Interviewer: Here are the two sequences we start from. The target is a SPOR domain-containing protein from the Parcubacteria group, possibly just one domain of it.
Target: MKKTEEKRVWRLEGYDTFEGGHDAFYPIEGEYESESAAQTAARQRLKKLERSQPSSSSGGQSSTGIQDRVYIVRPNGEKYRFSG
The binder is a 94-residue minibinder.
Starting binder: GLSAKEKKELEIKKIKFEKFFKKLMDLLEEIKKKGEKYSPRIVNIVIEYLKSQRSKLEKWFVENFPVNITDKEIDLSVKDFVEKRLNRIKAKLQ

Backbone model:
Amino acid sequence: MKKTEEKRVWRLEGYDTFEGGHDAFYPIEGEYESESAAQTAARQRLKKLERSQPSSSSGGQSSTGIQDRVYIVRPNGEKYRFSG
Amino acid sequence: GLSAKEKKELEIKKIKFEKFFKKLMDLLEEIKKKGEKYSPRIVNIVIEYLKSQRSKLEKWFVENFPVNITDKEIDLSVKDFVEKRLNRIKAKLQ
């Protein structure tokens, strides 16, 4: 049997920490041709999120906290949290 | 338990949460009145959802927001939070 053709498209998803669980994931617009391009976009997304989502993620004061998380979705469907 | 400092910070955060929650409801009512981007049905679903989740929302706020959050940062967070809930419900109903 022929091997299933793999699309080499990376995507981003957000994770809403208030909702939590598997329903917390939401799509972020954009398709990328490489993991490096996806990581660049994810970094830009994190910077944008920091402006509107202050957080104390360490349990103390933090001006750099991020409430939403950004995940990179690989072409095979696996995803991992991008931390910057 | 909690140290005296931690108890004071918790009380401050609870007070700021009350402000945050009131601002959420006020903004949702304003958006409902305008009726421009979101139908009243979508807005009402979000209002009732957040009311039903008030305790979870307070815990989330206390755990994730800094004790020294400013009123301006609260306003920005309220705007961001409301918009995401409305968009989430809007997308589910399409």
Where on the target does it sit?

Designer: It sits on a patch that mixes acid and grease. The target's Asp16, Glu19, Asp23 and Asp68 supply negative charge, Phe18, Tyr26 and Ile66 supply hydrophobic surface, and a polar loop runs from Gln53 to Ser58. The binder meets this with helix 2, helix 3 and the loop between them. In helix 2, Tyr49, Lys56, Leu57 and Trp60 gather around the target's Phe18 and Glu19. In helix 3, Lys84 and Arg85 form salt bridges with the acids. In the connecting loop, Pro66 and Ile69 rest on Pro54. All of this, structures and binding effects alike, is computed, not measured.

Interviewer: The first design changes the far end of helix 3. Sort K92R into one of three bins: stronger binder, weaker binder, or no change.

Designer: Stronger binder, by prediction, so K92R becomes the current lead. Lys92 has no lasting contact with the target. Arg92 forms a salt bridge with the target's Asp23. The likely reason is that the longer, still positive side chain brings its charge to an acid that lysine leaves unanswered.

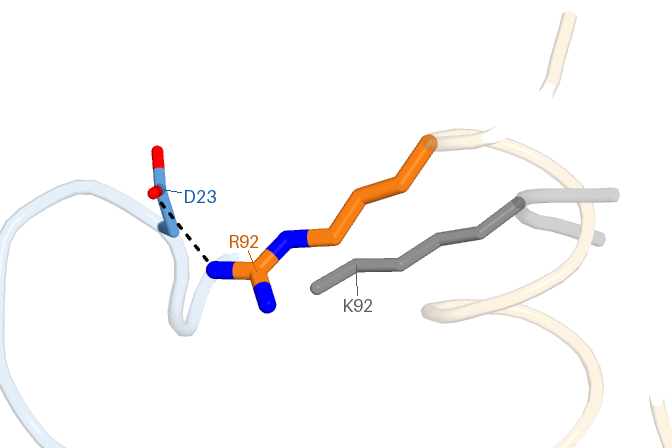
K92R close-up: the binder's Lys92 in gray, its replacement Arg92 in orange, and the target's Asp23 in blue. Here and below, any dashes link polar atoms that lie close in one sampled model; the description keeps to bonds found in a majority of the models.

Interviewer: The next design makes three substitutions together: N64F at the end of helix 2, plus K84Y and R88Y in helix 3. I only have budget for variants that improve binding. Does this trio qualify?

Designer: It doesn't; predicted binding goes down, and by a lot. The current lead stays. Before the change, Asn64 pairs backbone to backbone with the target's Ser56 and touches Ile66. Lys84 bridges Asp16 and Asp68 while lying against Tyr26, and Arg88 bridges Glu19. Afterwards the model settles on no dependable arrangement, so new contacts can't be read. Removing two positive charges from an acidic patch is a plausible cause, but the three substitutions can't be separated here.

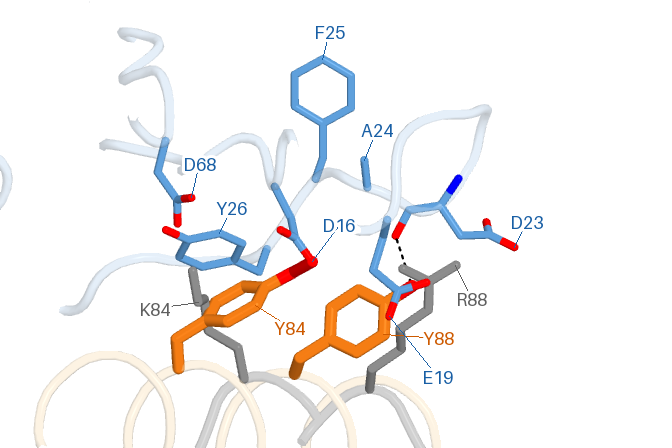
K84Y and R88Y close-up: old side chains in gray, new tyrosines in orange, and the target's Asp16, Glu19, Asp23, Ala24, Phe25, Tyr26 and Asp68 in blue.

Interviewer: Now another trio, all in helix 3: L76E, F81L and K84Y. Pick the right word for this variant's binding: stronger or weaker?

Designer: Weaker, and the predicted drop is large, so the current lead is unchanged. Leu76 packs against the target's Arg51 and Ser52, but Glu76 holds no steady contact. Phe81 rests on the target's Phe18, and Leu81 loses that. Tyr84 does find partners, lying against Leu49, Gln53 and Asp68 with a hydrogen bond to Asp68, but the salt bridges of Lys84 are gone. The whole binder also shifts, and Tyr49 and Trp60 lose their contacts with Glu19 and Phe18. The loss of hydrophobic contact probably contributes, though no single substitution can be blamed.

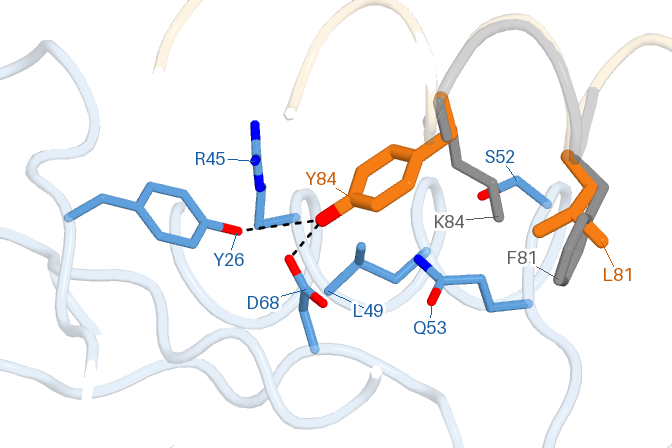
K84Y and F81L close-up, with the old binder laid onto the new pose: old side chains in gray, new ones in orange, and the target's Tyr26, Arg45, Leu49, Ser52, Gln53 and Asp68 in blue.

Interviewer: Next is a single substitution in the loop between helices 2 and 3. Tell me whether F65N affects how the binder binds the target.

Designer: It seems to: binding weakens in the prediction, and the current lead stands. Phe65 covers the target's Gln53 and Pro54. Asn65 only grazes Ile66. Nearby, Asn64 loses its backbone pairing with Ser56, and Ser77 loses its hydrogen bond to the backbone of Ser52. My inference is that a small polar side chain can't replace the hydrophobic cover of phenylalanine.

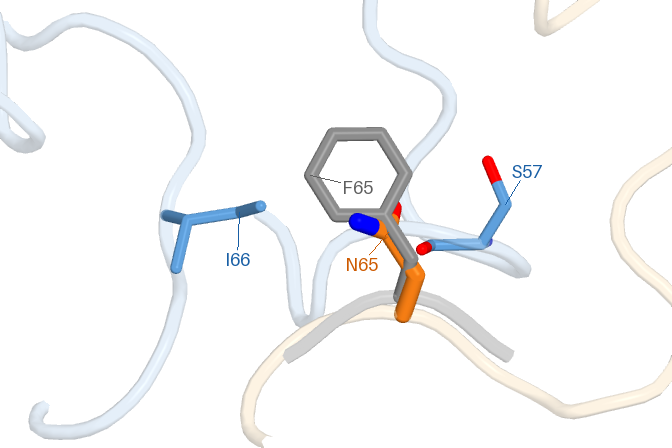
F65N close-up, with the old binder laid onto the new pose: Phe65 in gray, Asn65 in orange, and the target's Ser57 and Ile66 in blue.

Interviewer: Back to helix 3, at position 88. I was wondering whether you might tell me if the R88H change makes this binder a weaker binder of the target.

Designer: Yes, a weaker binder, according to the prediction, and the current lead is kept. Arg88 lies along the target's Glu19 and Asp23 and forms a salt bridge with Glu19. His88 makes only slight contact with Glu19. Histidine is shorter and mostly uncharged at neutral pH, so the lost salt bridge is the likely reason.

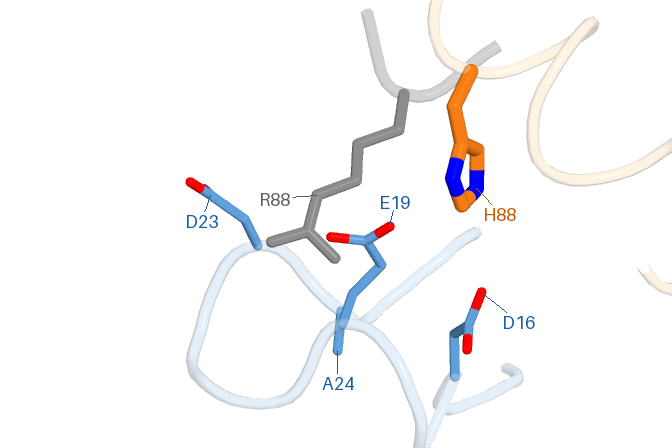
R88H close-up: Arg88 in gray, His88 in orange, and the target's Asp16, Glu19, Asp23 and Ala24 in blue.

Interviewer: The next design swaps one aromatic for another in helix 2, facing the target's Phe18. Sort W60Y into one of three bins: stronger binder, weaker binder, or no change.

Designer: Stronger binder, by prediction, so W60Y joins K92R in the current lead. Trp60 packs on Phe18 alone, whereas Tyr60 packs on both Phe18 and Ile66. Elsewhere the contacts are traded. Phe65 now reaches Ile66 and Lys37 bridges the target's Glu29, while Lys56 loses its hydrogen bond to the backbone of Phe18 and Phe81 loses its hold on Phe18. Perhaps the smaller aromatic ring fits this hydrophobic spot better.

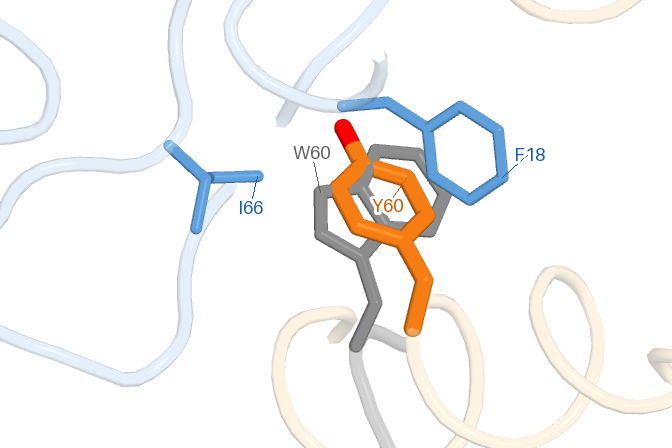
W60Y close-up: Trp60 in gray, Tyr60 in orange, and the target's Phe18 and Ile66 in blue.

Interviewer: F81L now comes up by itself, in helix 3. I only have budget for variants that improve binding. Does it qualify?

Designer: It doesn't; predicted binding goes down sharply, and the current lead remains. The contacts at position 81 don't explain this, because neither Phe81 in the current lead nor Leu81 touches the target steadily. Around it, Phe65 loses Ile66, Ile69 loses Pro54 and Leu76 loses Arg51, yet Lys56 and Asp80 regain hydrogen bonds and Arg88 bridges Asp16. The result is clearer than its cause.

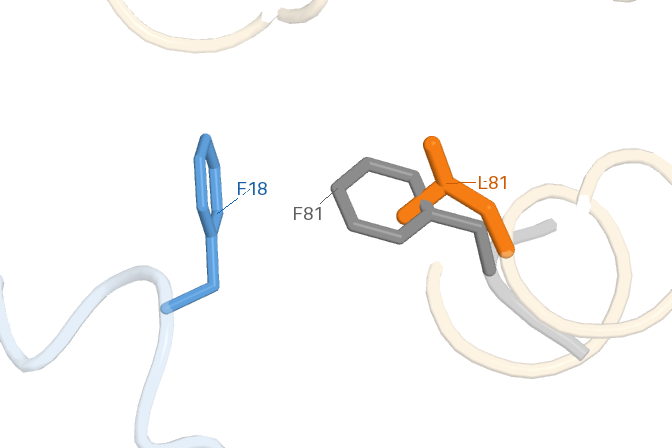
F81L close-up: Phe81 in gray, Leu81 in orange, and the target's Phe18 in blue.

Interviewer: Another trio follows: K37M in the loop before helix 2, Y60N in helix 2 and S77P in helix 3. Pick the right word for this variant's binding: stronger or weaker?

Designer: Weaker, with a large predicted loss, and the current lead holds. Lys37 bridges Glu29, and Met37 has no steady partner. Tyr60 packs on Phe18 and Ile66, but Asn60 only brushes Ile66. Ser77 hydrogen-bonds to the backbone of Ser52, while Pro77 scarcely meets that residue. Phe65 and Pro66 also come away from Pro54. Losing the aromatic ring at 60 may matter, but the design doesn't isolate it.

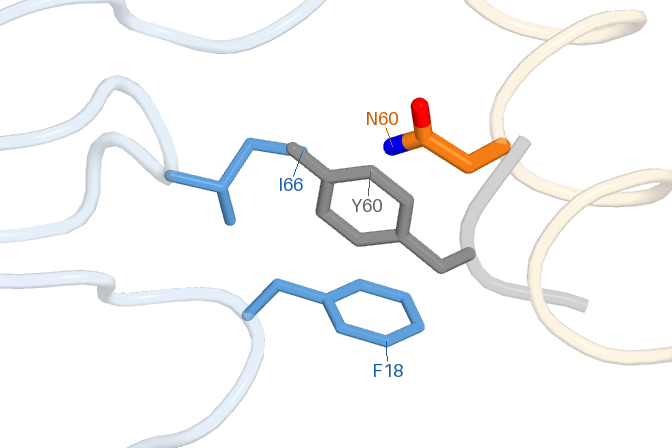
Y60N close-up: Tyr60 in gray, Asn60 in orange, and the target's Phe18 and Ile66 in blue.

Interviewer: Now D80P, in the middle of helix 3. Tell me whether it affects how the binder binds the target.

Designer: It seems to: binding weakens in the prediction, so the current lead is untouched. Asp80 forms a salt bridge with the target's Arg45 and packs on Ser52, although it also sits near Asp68, which carries the same charge. Pro80 barely meets Ser52, and Leu76 lets go of Arg51 and Ser52. Proline can't carry the charge needed for the Arg45 bridge, which probably explains part of the loss.

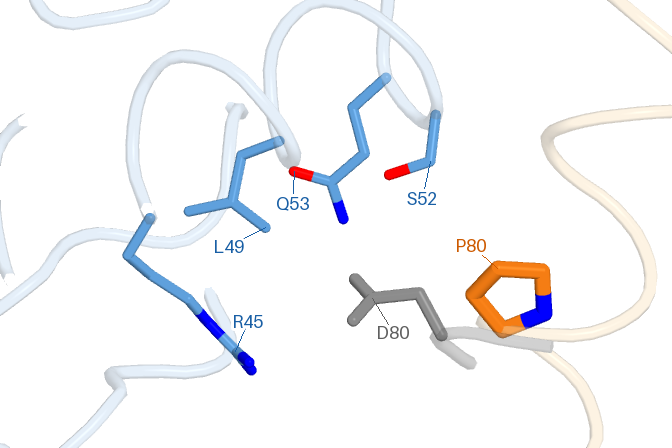
D80P close-up: Asp80 in gray, Pro80 in orange, and the target's Arg45, Leu49, Ser52 and Gln53 in blue.

Interviewer: The next design combines K37A in the loop before helix 2 with L76K and R88A in helix 3. I was wondering whether you might tell me if that makes this binder a weaker binder of the target.

Designer: Yes, a much weaker binder, as predicted, and the current lead stays. Lys37 bridges Glu29, Leu76 packs on Arg51 and Ser52, and Arg88 bridges Glu19 while touching Tyr26. With all three replaced, the model gives no trustworthy placement, so what the new side chains do is unknown. Placing Lys76 near the target's Arg51 may add repulsion, but the effects remain entangled.

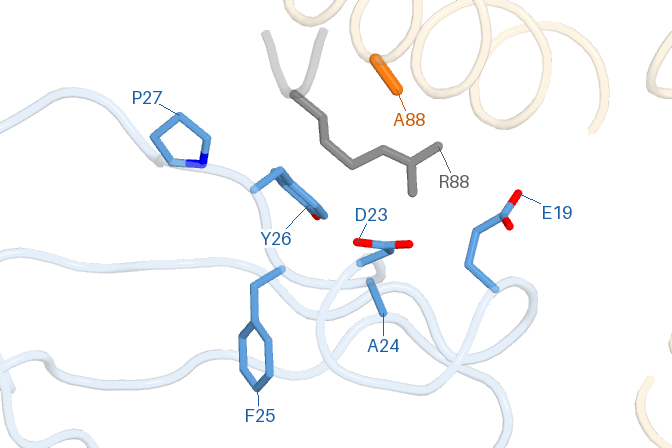
R88A close-up: Arg88 in gray, Ala88 in orange, and the target's Glu19, Asp23, Ala24, Phe25, Tyr26 and Pro27 in blue.

Interviewer: I31E is in helix 1. Sort it into one of three bins: stronger binder, weaker binder, or no change.

Designer: No change, by prediction, and the current lead isn't replaced. Neither Ile31 nor Glu31 has a steady contact with the target. Phe65 loses its touch on Ile66, with no visible cost. The simplest reading is that position 31 lies too far from the target for its side chain to matter much.

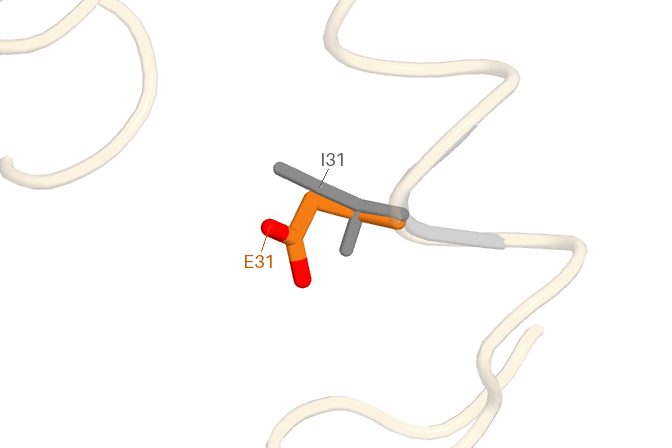
I31E close-up: Ile31 in gray and Glu31 in orange, with no target residue near enough to be drawn.

Interviewer: K56W puts a large aromatic in helix 2, beside the target's Phe18. I only have budget for variants that improve binding. Does it qualify?

Designer: It doesn't; predicted binding goes down, and steeply. The current lead stays. Lys56 and Trp56 both pack on Phe18, so that contact survives. Phe81 even returns to Phe18, but Lys37 loses its bridge to Glu29 and Arg88 comes off Tyr26. These mixed changes don't account for so large a drop.

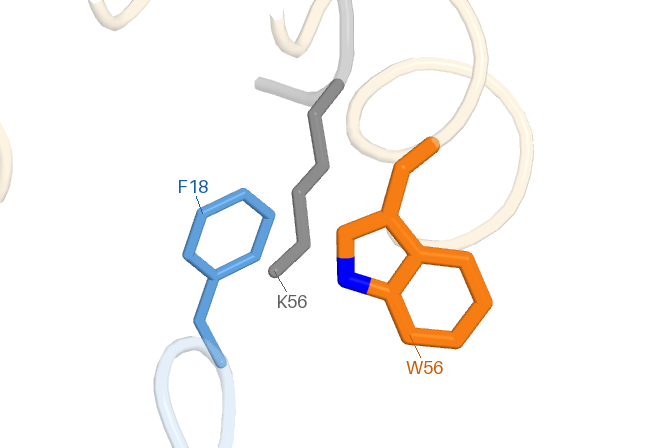
K56W close-up: Lys56 in gray, Trp56 in orange, and the target's Phe18 in blue.

Interviewer: Position 88 in helix 3 returns with R88F. Pick the right word for this variant's binding: stronger or weaker?

Designer: Weaker, in the prediction, leaving the current lead in place. Phe88 still packs on Glu19, but it can't form the salt bridge that Arg88 makes there, and the contact with Tyr26 goes too. As with R88H, the missing positive charge is the likely reason. Contact with Glu19 alone doesn't appear to be enough.

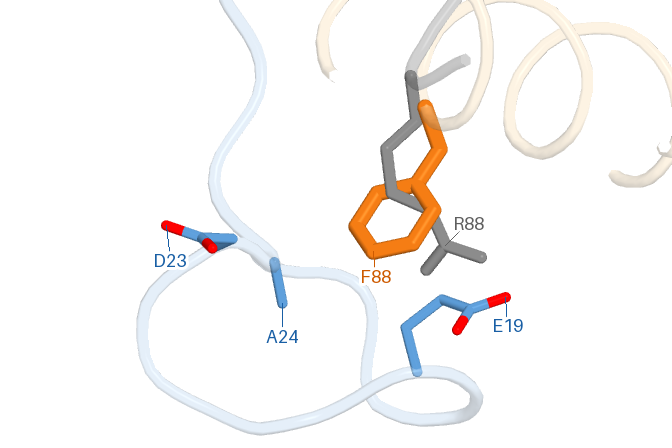
R88F close-up, with the old binder laid onto the new pose: Arg88 in gray, Phe88 in orange, and the target's Glu19, Asp23 and Ala24 in blue.

Interviewer: Three neighboring substitutions come next: E63D at the end of helix 2, then F65Y and P66Y in the loop. Tell me whether they affect how the binder binds the target.

Designer: They seem to: binding weakens in the prediction, and the current lead is retained. The contacts don't show why. Asp63 grazes Ser56 just as Glu63 does. Tyr65 keeps Pro54 and Ile66, and Tyr66 keeps Pro54 while adding Ser55 and Ser56. More contact doesn't bring a better result here, and the three can't be told apart.

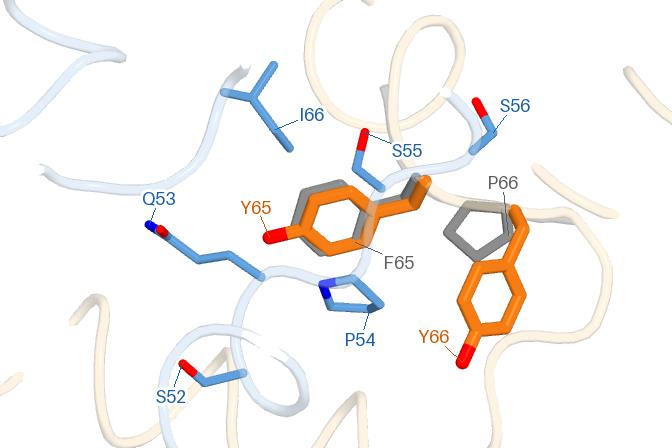
F65Y and P66Y close-up: old side chains in gray, new tyrosines in orange, and the target's Ser52, Gln53, Pro54, Ser55, Ser56 and Ile66 in blue.

Interviewer: This design pairs two helix 1 substitutions, K14L and D26E, with N64L at the end of helix 2. I was wondering whether you might tell me if the change makes this binder a weaker binder of the target.

Designer: Not weaker; stronger, in fact, by prediction. All three substitutions enter the current lead. Positions 14 and 26 have no steady target contact before or after. Asn64 pairs its backbone with Ser56 and touches Ile66. Leu64 packs on Gln53 and Ile66, and its backbone hydrogen-bonds to Ser57. Tyr49 also gains Phe18, and Lys56 regains its hydrogen bond to that residue's backbone, although Lys37 loses Glu29. A hydrophobic side chain beside Ile66 is a reasonable explanation, but the helix 1 changes may contribute.

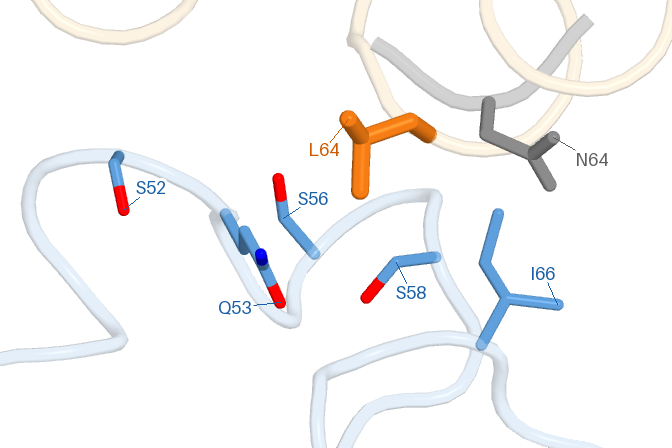
N64L close-up: Asn64 in gray, Leu64 in orange, and the target's Ser52, Gln53, Ser56, Ser58 and Ile66 in blue.

Interviewer: K84R keeps the positive charge in helix 3. Sort it into one of three bins: stronger binder, weaker binder, or no change.

Designer: Weaker binder, by a large predicted margin, so the current lead stands. Lys84 bridges Asp68 and packs on Tyr26. With Arg84 the model no longer commits to a placement, so its contacts can't be read. Charge is conserved, so charge alone can't explain the loss. Arginine's greater bulk may be poorly tolerated here.

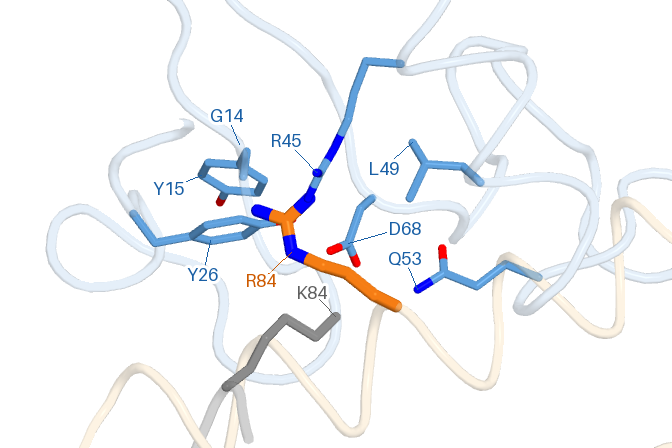
K84R close-up, with the variant laid onto the earlier design's pose: Lys84 in gray, Arg84 in orange, and the target's Gly14, Tyr15, Tyr26, Arg45, Leu49, Gln53 and Asp68 in blue.

Interviewer: Now S77H, R88H and R92N, all in helix 3. I only have budget for variants that improve binding. Does this trio qualify?

Designer: It doesn't; predicted binding goes down heavily, and the current lead is kept. His77 gains contact, packing on Gln53 and hydrogen-bonding to the backbone of Ser52. But His88 moves to Asp23 and gives up Arg88's salt bridge with Glu19, and Asn92 loses even the light touch Arg92 has on Asp23. Less positive charge facing the acids is the likely problem, though the shares are unknown.

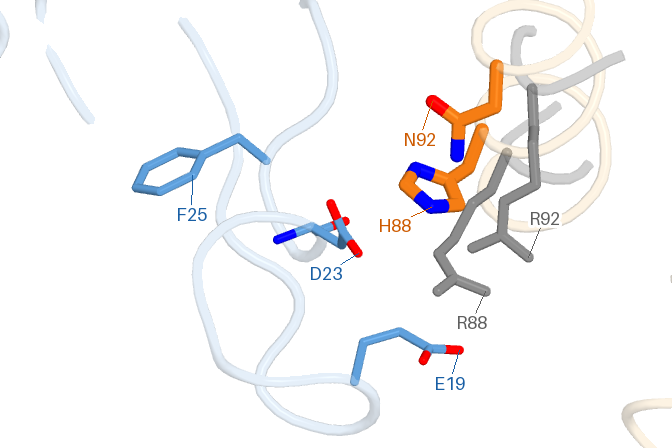
R88H and R92N close-up: old arginines in gray, new side chains in orange, and the target's Glu19, Asp23 and Phe25 in blue.

Interviewer: Which design is the overall best, then?

Designer: The one carrying K14L, D26E, W60Y, N64L and K92R. It is predicted to bind far better than the starting binder.
Final binder: GLSAKEKKELEIKLIKFEKFFKKLMELLEEIKKKGEKYSPRIVNIVIEYLKSQRSKLEKYFVELFPVNITDKEIDLSVKDFVEKRLNRIKARLQ

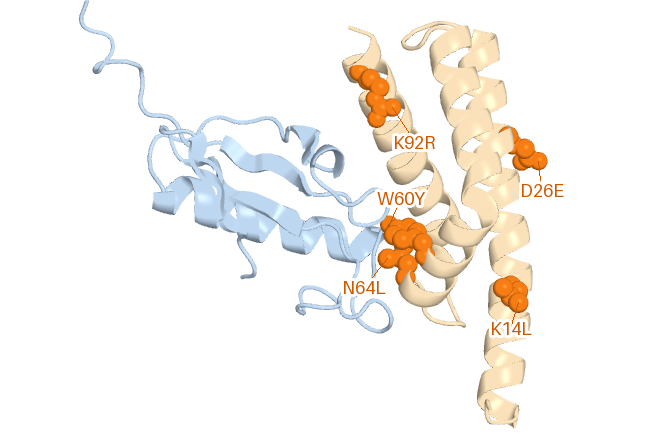
The whole final complex, with the target in pale blue, the binder in pale orange, and the side chains that differ from the start shown as orange spheres.

Interviewer: So what does this target want from a binder?

Designer: The predictions favor positive charge, correctly shaped, against the acids. Keep Arg88 for Glu19: histidine and phenylalanine each weaken binding alone, and alanine and tyrosine appear only in losing combinations. Keep Lys84 for Asp68 and Tyr26, since even arginine fails there. Arg92 is favored over lysine, although its contact with Asp23 is light in later models.

Around Phe18 and Ile66, they favor Tyr60 over tryptophan, and probably Leu64, whose gain arrives with two other substitutions. Keep Phe81 rather than leucine, and Lys56 rather than tryptophan, even though the contacts explain neither result well. In the loop, Phe65 is favored over asparagine to cover Pro54. Leu76, against Arg51 and Ser52, looks worth keeping, but its charged replacements were only tried in groups.

Avoid proline at Asp80. Treat positions 37, 63, 66 and 77 as unresolved, because they change only alongside others. Tyr49, Leu57 and Arg85 make sensible contacts in the final model but are never varied, so their importance is assumed. Position 31 seems free to change. Above all, don't simply count contacts: several designs gain some and are still predicted to bind less well.